Designing a minibinder against a Flavobacterium acetyltransferase

The target is a GNAT-family acetyltransferase from Flavobacterium. The site spans strand and loop residues near its N-terminus, a loop further along the chain, and one face of a helix.

Target sequence: MPVIAKFIVANEENAYKVSEMANTYYTTSKQKDTEKENTVSAFLNKANSFTTEWLMTFDVTGEDEDRVEEPLALLVLISANLPKEAEGGKPLYIERTIPSVNDEANQKLLNRAFEIAAQRKHDVVWAEVKPADTAMANFYKELGFRESGKRDEALLFKKAL

Starting binder, 63 residues: SKRQKKIIEILKKRVEEEKKKDPNSEIYKNLHFVHEQLVFVEPDQDELFDKILNRLIDWLKKQ

In silico complex, binder last:
């Protein structure tokens, strides 16, 4: 089954999908204090900007008219008006990753983000991680990020490109 | 798609023109940013392409 990564439109239909994905992940990982950040309106409000992009991996089955693309993992990229702590010549910022149980989908998601970052000439990728989310921190470390700062109640991870 | 490629080429040219005028201007920065986004839109994603492009057009009308 091929896994693909592509940008999606930040519309209401997709906001319902990403809200459901977020609620599933944060419920499963027992991060109950995130509910207000995971509503449809919360996602749409953050996406009302030139600088915010939604990158998603899909599990693709079938061909042509029978083609089905099932959402797997989401990554929210911010490319301008970044937090001041996200230093760099042309930094790119991962506001959050909503992972899948499908490890291939998670790896392809971030590898695609690194490919895009390289083609856009970003010199560094930053990622925000809530301190309680040790699984996400370990995921970023495995992908070559290093803990390199903090802001408010978040840890900041950095990967030089 | 041929339509997407043509628009991307026009936008790239406009980005270079605005960079010469003022590389720190909001007009240059937003044109450049939208160009970088549209390059990664797949040929079968016209809705995404048009949403990004129309956001830029709407912003430009206010300038």
């Amino acid at each position: 089954m091929p896994v693909i990564a592509k940008f999606i439109v930040a519309n209401e239909e997709n906001a319902y999908k990403v809200s459901e994905m977020a609620n599933t992940y944060y419920t499963t990982s027992k991060q109950k204090d995130t509910e207000k950040e995971n509503t449809v309106s919360a996602f749409l409000n953050k996406a009302n900007s030139f600088t915010t992009e939604w990158l998603m991996t899909f599990d693709v089955t079938g061909e042509d008219e029978d083609r089905v693309e099932e959402p797997l993992a989401l990554l929210v990229l911010i490319s301008a008006n970044l937090p001041k702590e996200a230093e760099g010549g042309k930094p790119l910022y991962i506001e959050r990753t909503i992972p899948s149980v499908n490890d291939e989908a998670n790896q392809k998601l971030l590898n695609r983000a690194f490919e895009i970052a390289a083609q856009r000439k970003h010199d560094v990728v930053w990622a925000e991680v809530k301190p309680a989310d040790t699984a996400m921190a370990n995921f970023y470390k495995e992908l070559g990020f290093r803990e390199s700062g903090k802001r408010d109640e978040a840890l900041l991870f950095k990967k030089a490109l | 798609s041929k339509r997407q490629k043509k628009i991307i080429e026009i936008l790239k040219k406009r980005v270079e023109e605005e960079k010469k005028k003022d590389p720190n201007s909001e007009i240059y920065k937003n044109l450049h940013f939208v160009h970088e986004q549209l390059v990664f839109v797949e040929p079968d994603q016209d809705e995404l392409f048009d949403k990004i492009l129309n956001r830029l057009i709407d912003w430009l009308k206010k300038q």

Every structure and outcome here is computed, and no affinity has been measured.

The binder uses its second and third helices and the loop between them. Its Asn30, Phe33, Val34, Arg55 and Trp59 surround target Phe50, while its Phe40 and Leu48 meet target Phe7. Each variant is built on, and compared with, the best design so far, the incumbent.

The first variant combines Glu42→Phe and Glu47→Ser, and is predicted to bind far more loosely. The new ring lies against target Lys6, which Glu42 only grazed, but the short serine gives up a hydrogen bond to target Asn11 and most of the contact with Val9. Either mutation could be responsible.

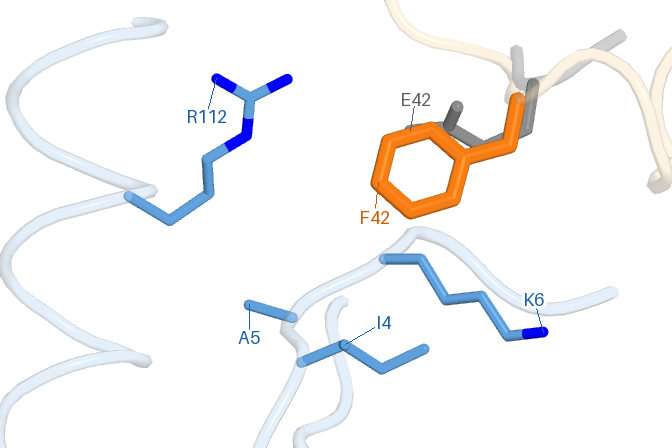
Glu42→Phe near target Lys6 and Arg112, with the old side chain gray, the new one orange and target residues blue. Each close-up shows one of several predicted models, with close polar atoms joined by dashes; the text counts only contacts that most of the models share.

Phe33→Ser with Leu48→Arg is computed to lower affinity sharply. No reliable pose emerges, so only the old contacts guide us: Phe33 lay on target Phe50, Thr51 and Ser79, and Leu48 on Phe7, Ile8 and Val9. Removing a ring while pushing a charge into a hydrophobic patch is plausibly costly.

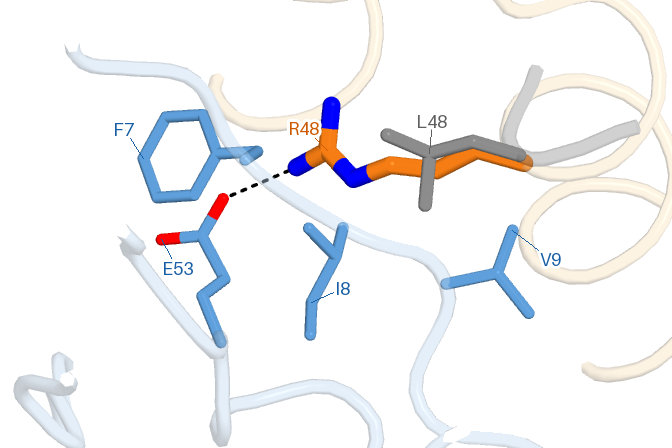
Leu48→Arg beside target Phe7, Ile8, Val9 and Glu53.

With Gln37→Val and Leu56→Ala, the binder is expected to bind much less avidly, and its placement is uncertain. Valine cannot make the hydrogen bond from Gln37 to the backbone of target Phe50. Leu56 only brushed that residue, though it may also support the binder's fold.

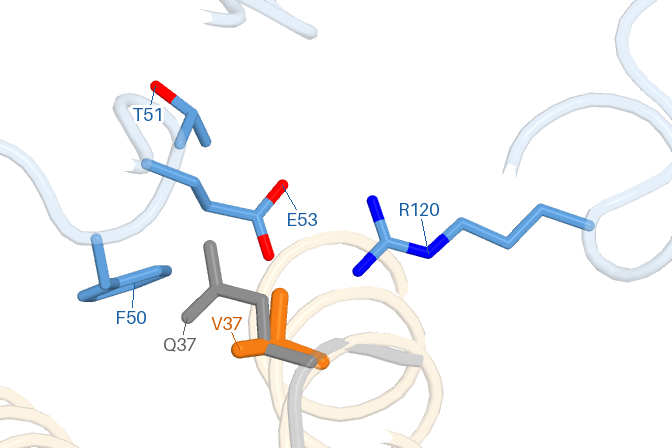
Gln37→Val among target Phe50, Thr51, Glu53 and Arg120.

Under Glu47→Tyr, the predicted interaction is essentially unaffected. Tyrosine still rests on target Val9, while the hydrogen bond to Asn11 goes, as does the one from binder Lys51 to the backbone of target Ala10. These bonds look dispensable, at least with Val9 covered. The incumbent keeps Glu47.

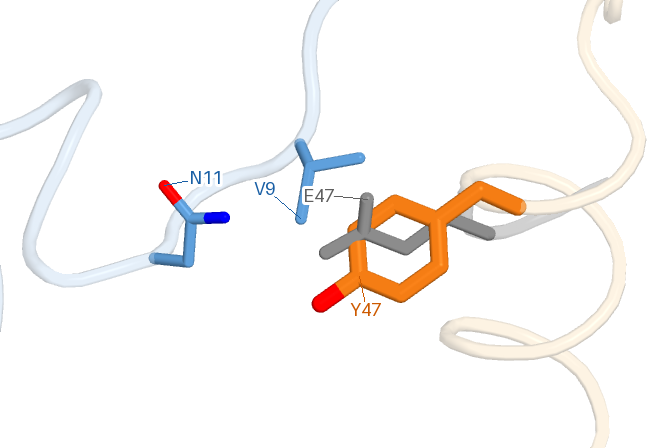
Glu47→Tyr beside target Val9 and Asn11.

Next come Phe40→Glu and Leu48→Phe, giving a far looser binder in the prediction, with no dependable pose. Phe40 spanned target Phe7, Ile116, Gln119 and Arg120. A carboxylate would cover their nonpolar surfaces poorly, and a ring at 48 may not fit where leucine did.

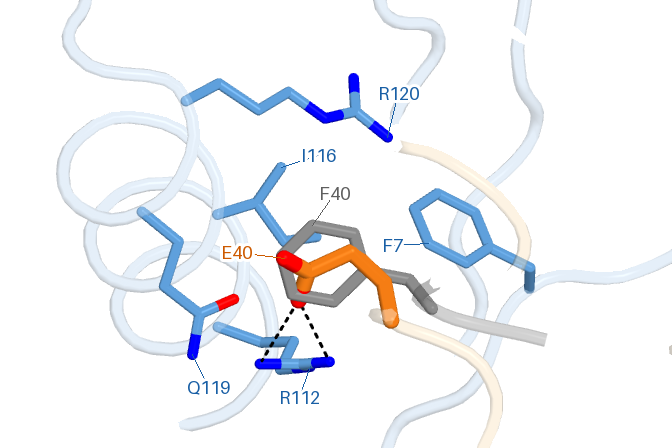
Phe40→Glu with target Phe7, Ile116, Gln119 and Arg120.

Val34→Tyr with Glu42→Asp is predicted to be strongly affinity-lowering, and the binder cannot be placed with confidence. Val34 sat against target Phe50, where tyrosine could cause crowding. Shortening the peripheral Glu42 looks milder, but its effect is not separated.

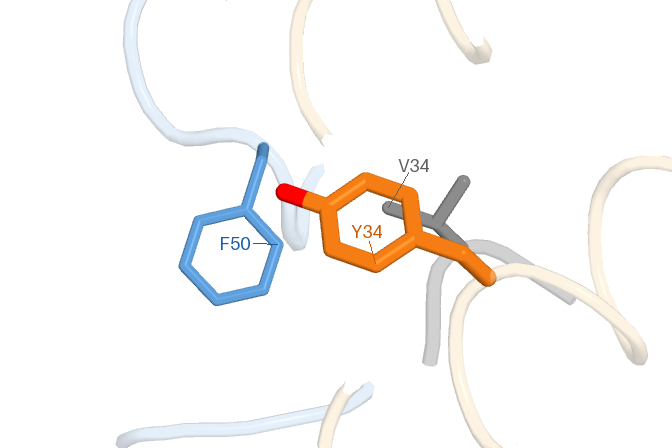
Val34→Tyr next to target Phe50.

With Leu48→Met and Arg55→Ala, modelled binding is much less avid, again without a trustworthy pose. Methionine keeps position 48 hydrophobic, though more flexible. Alanine removes a side chain that lay along target Ser49 and Phe50 and hydrogen-bonded to the backbone of Ala47 and Ser49, chemically the larger loss.

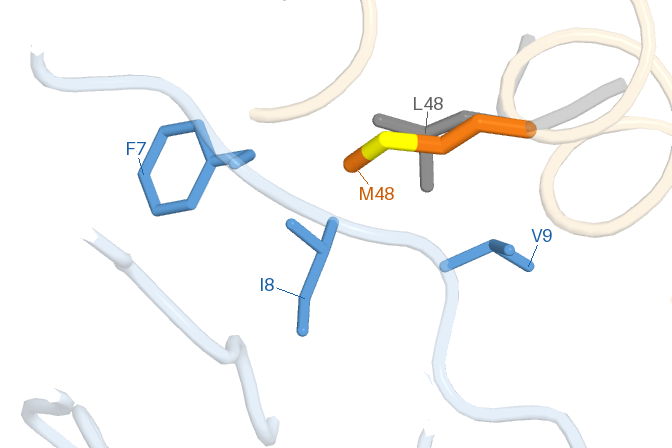
Leu48→Met against target Phe7, Ile8 and Val9.

Under Phe40→Leu, the interaction is predicted to be disfavoured. Leucine still reaches target Phe7 and Ile116 but not Gln119 or Arg120, and binder Glu36 loses its backbone hydrogen bond to target Arg120. Hydrophobicity alone seems insufficient here; the reach of the ring appears to matter.

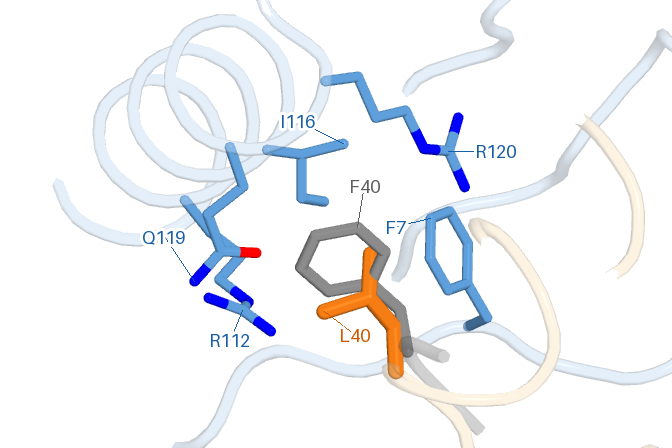
Phe40→Leu with target Phe7, Ile116, Gln119 and Arg120.

Lys51→His together with Leu56→Ile yields a binder predicted to be tighter. His51 stays on target Val9 without the hydrogen bond to Ala10, and Ile56 settles against Phe50, which leucine hardly reached. Meanwhile binder Glu47 loses its bond to target Asn11, and binder Arg55 stops packing on target Ser49 and Phe50. The snugger isoleucine is a tempting explanation, but neither mutation is tested alone. Both enter the incumbent.

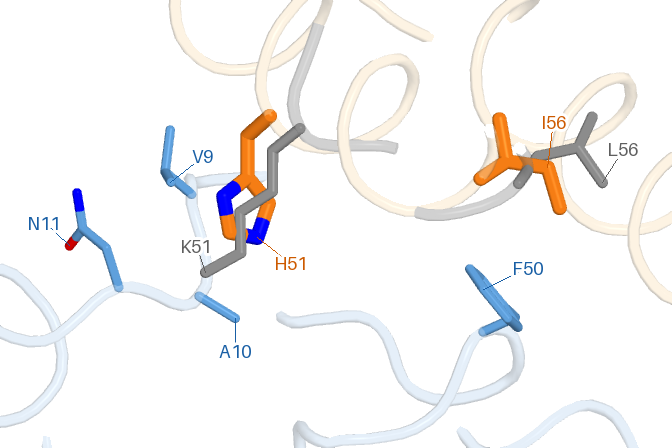
Lys51→His and Leu56→Ile with target Val9, Ala10, Asn11 and Phe50.

Phe33→His is computed to enhance affinity. In the incumbent, Phe33 now lies on target Thr51 and Ala80, whereas histidine lies on Phe50 and Thr51. Binder Arg55 also returns to target Phe50, while losing its hydrogen bond to Ala47. A smaller, more polar ring may suit this partly polar edge better. His33 is carried forward.

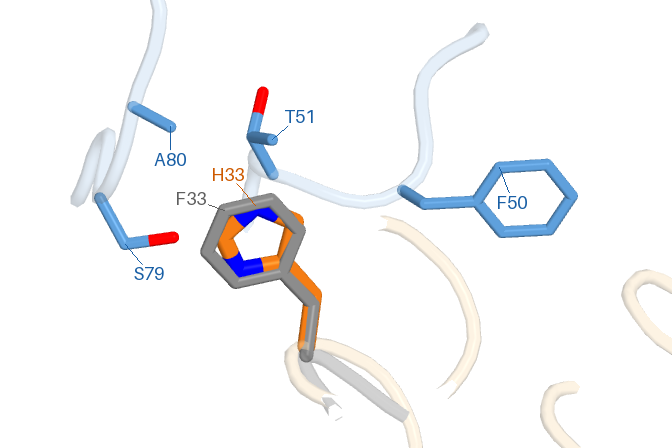
Phe33→His among target Phe50, Thr51, Ser79 and Ala80.

With Arg55→His, the binder is expected to bind far less avidly. Histidine still contacts target Phe50 but loses the hydrogen bond to the Ser49 backbone, and the restored bond from binder Glu47 to target Asn11 does not compensate. This suggests that arginine's long reach to a backbone carbonyl is valuable.

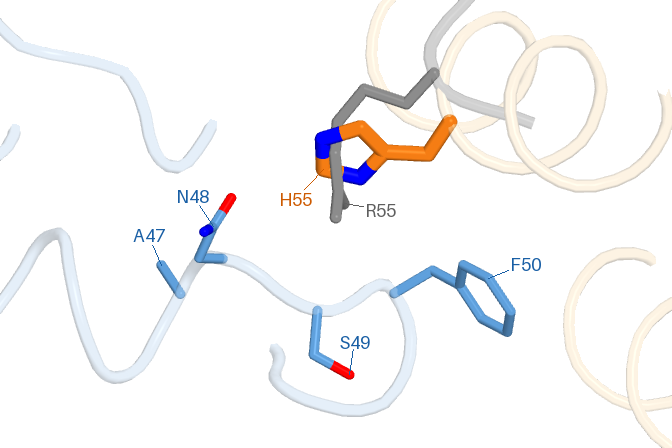
Arg55→His beside target Ala47, Asn48, Ser49 and Phe50.

Under Glu36→Lys and Ile56→His, the modelled interaction is heavily disfavoured. The salt bridge to target Lys90 becomes a close approach of two positive charges, and the backbone hydrogen bond to Arg120 disappears. His56 makes no stable target contact and binder Val34 leaves target Phe50, although His33 picks up target Ser79. Both repulsion and lost packing probably contribute.

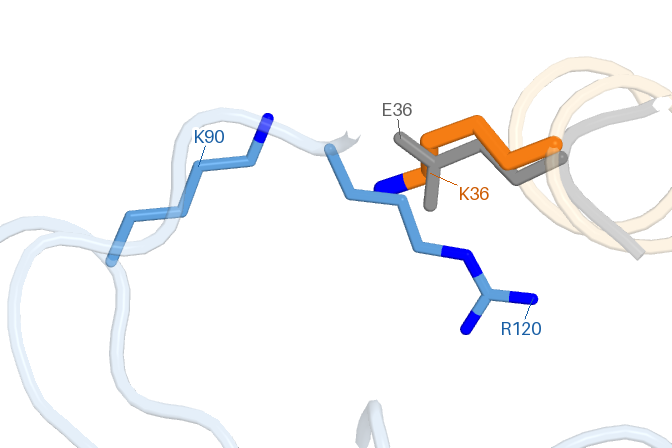
Glu36→Lys facing target Lys90 and Arg120.

Leu48→Trp paired with Trp59→Asn gives a much looser predicted binder, with no convincing pose. An indole may be too bulky for leucine's place on target Phe7, Ile8 and Val9, while asparagine offers Phe50 little of the surface that Trp59 did.

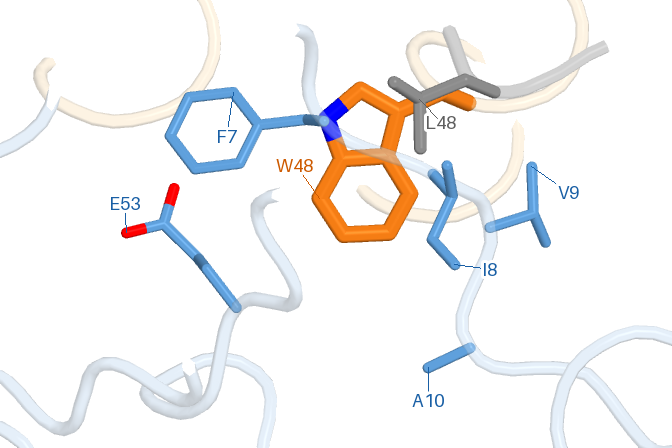
Leu48→Trp near target Phe7, Ile8, Val9 and Ala10.

Glu36→Ile with Ile56→Lys is computed to lower affinity steeply, leaving the pose unresolved. Isoleucine cannot pair with target Lys90, and lysine brings a charge to where Ile56 met target Phe50. Both positions again change together, so their shares remain unknown.

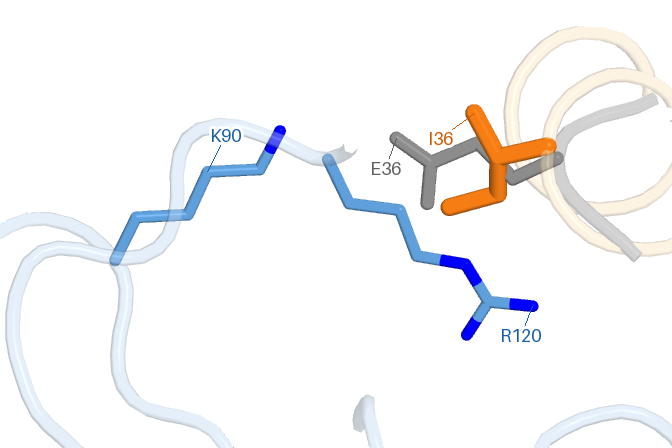
Glu36→Ile facing target Lys90 and Arg120.

With His33→Asn, the binder is expected to bind about as before. Asparagine only skims target Phe50, Thr51, Ser79 and Ala80, so close packing by a ring seems unnecessary. Polarity and modest size may be what count, although the contacts do not establish that. His33 stays.

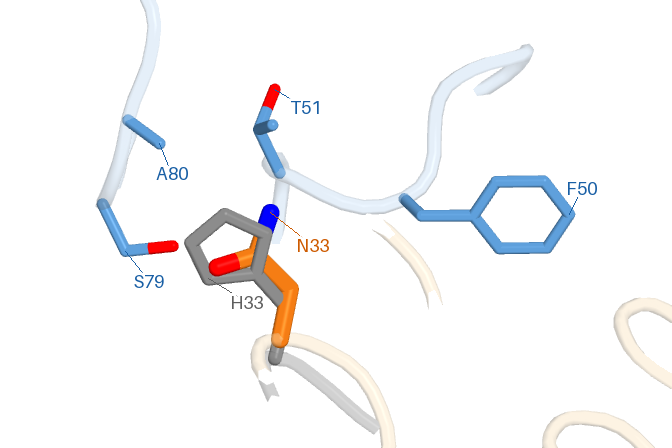
His33→Asn among target Phe50, Thr51, Ser79 and Ala80.

Under His33→Val and Leu48→Val, the predicted interaction is strongly disfavoured. Val33 keeps target Thr51 but loses Phe50, Val48 retains all of leucine's partners, and binder Arg55 regains its bond to target Ala47. The contacts hardly explain so large a drop; valine's poorer helix propensity could play a part.

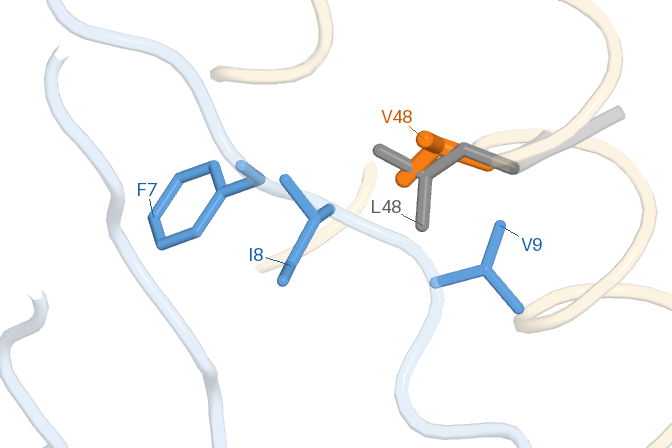
Leu48→Val against target Phe7, Ile8 and Val9.

The best design overall carries Phe33→His, Lys51→His and Leu56→Ile. It has a confidently modelled interface and is predicted to bind far better than the start.

Final binder: SKRQKKIIEILKKRVEEEKKKDPNSEIYKNLHHVHEQLVFVEPDQDELFDHILNRIIDWLKKQ

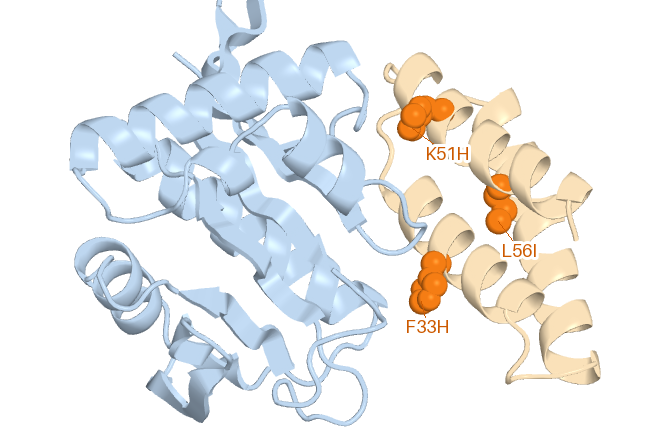
The final complex, with the target pale blue, the binder pale orange and side chains that differ from the start as orange spheres.

The predictions favour a binder that covers two hydrophobic patches. Around target Phe50, that means nonpolar side chains at binder positions 34, 56 and 59, here valine, isoleucine and tryptophan, with histidine or asparagine at 33. Around target Phe7, it means phenylalanine at 40, reaching across to Ile116, Gln119 and Arg120, and leucine at 48. Every replacement of Leu48 fares badly, though always alongside another mutation.

Among the binder's polar residues, the clearest preference is for Arg55, bonded to the backbone of target Ser49. Paired mutations also argue, less directly, for keeping Glu36 opposite target Lys90 and Gln37 on the backbone of target Phe50. Binder positions 47 and 51 seem more forgiving while they cover target Val9. The predictions advise against shortening the side chains at 40 or 55 and, more tentatively, against putting charges on the hydrophobic patches or a positive residue opposite target Lys90.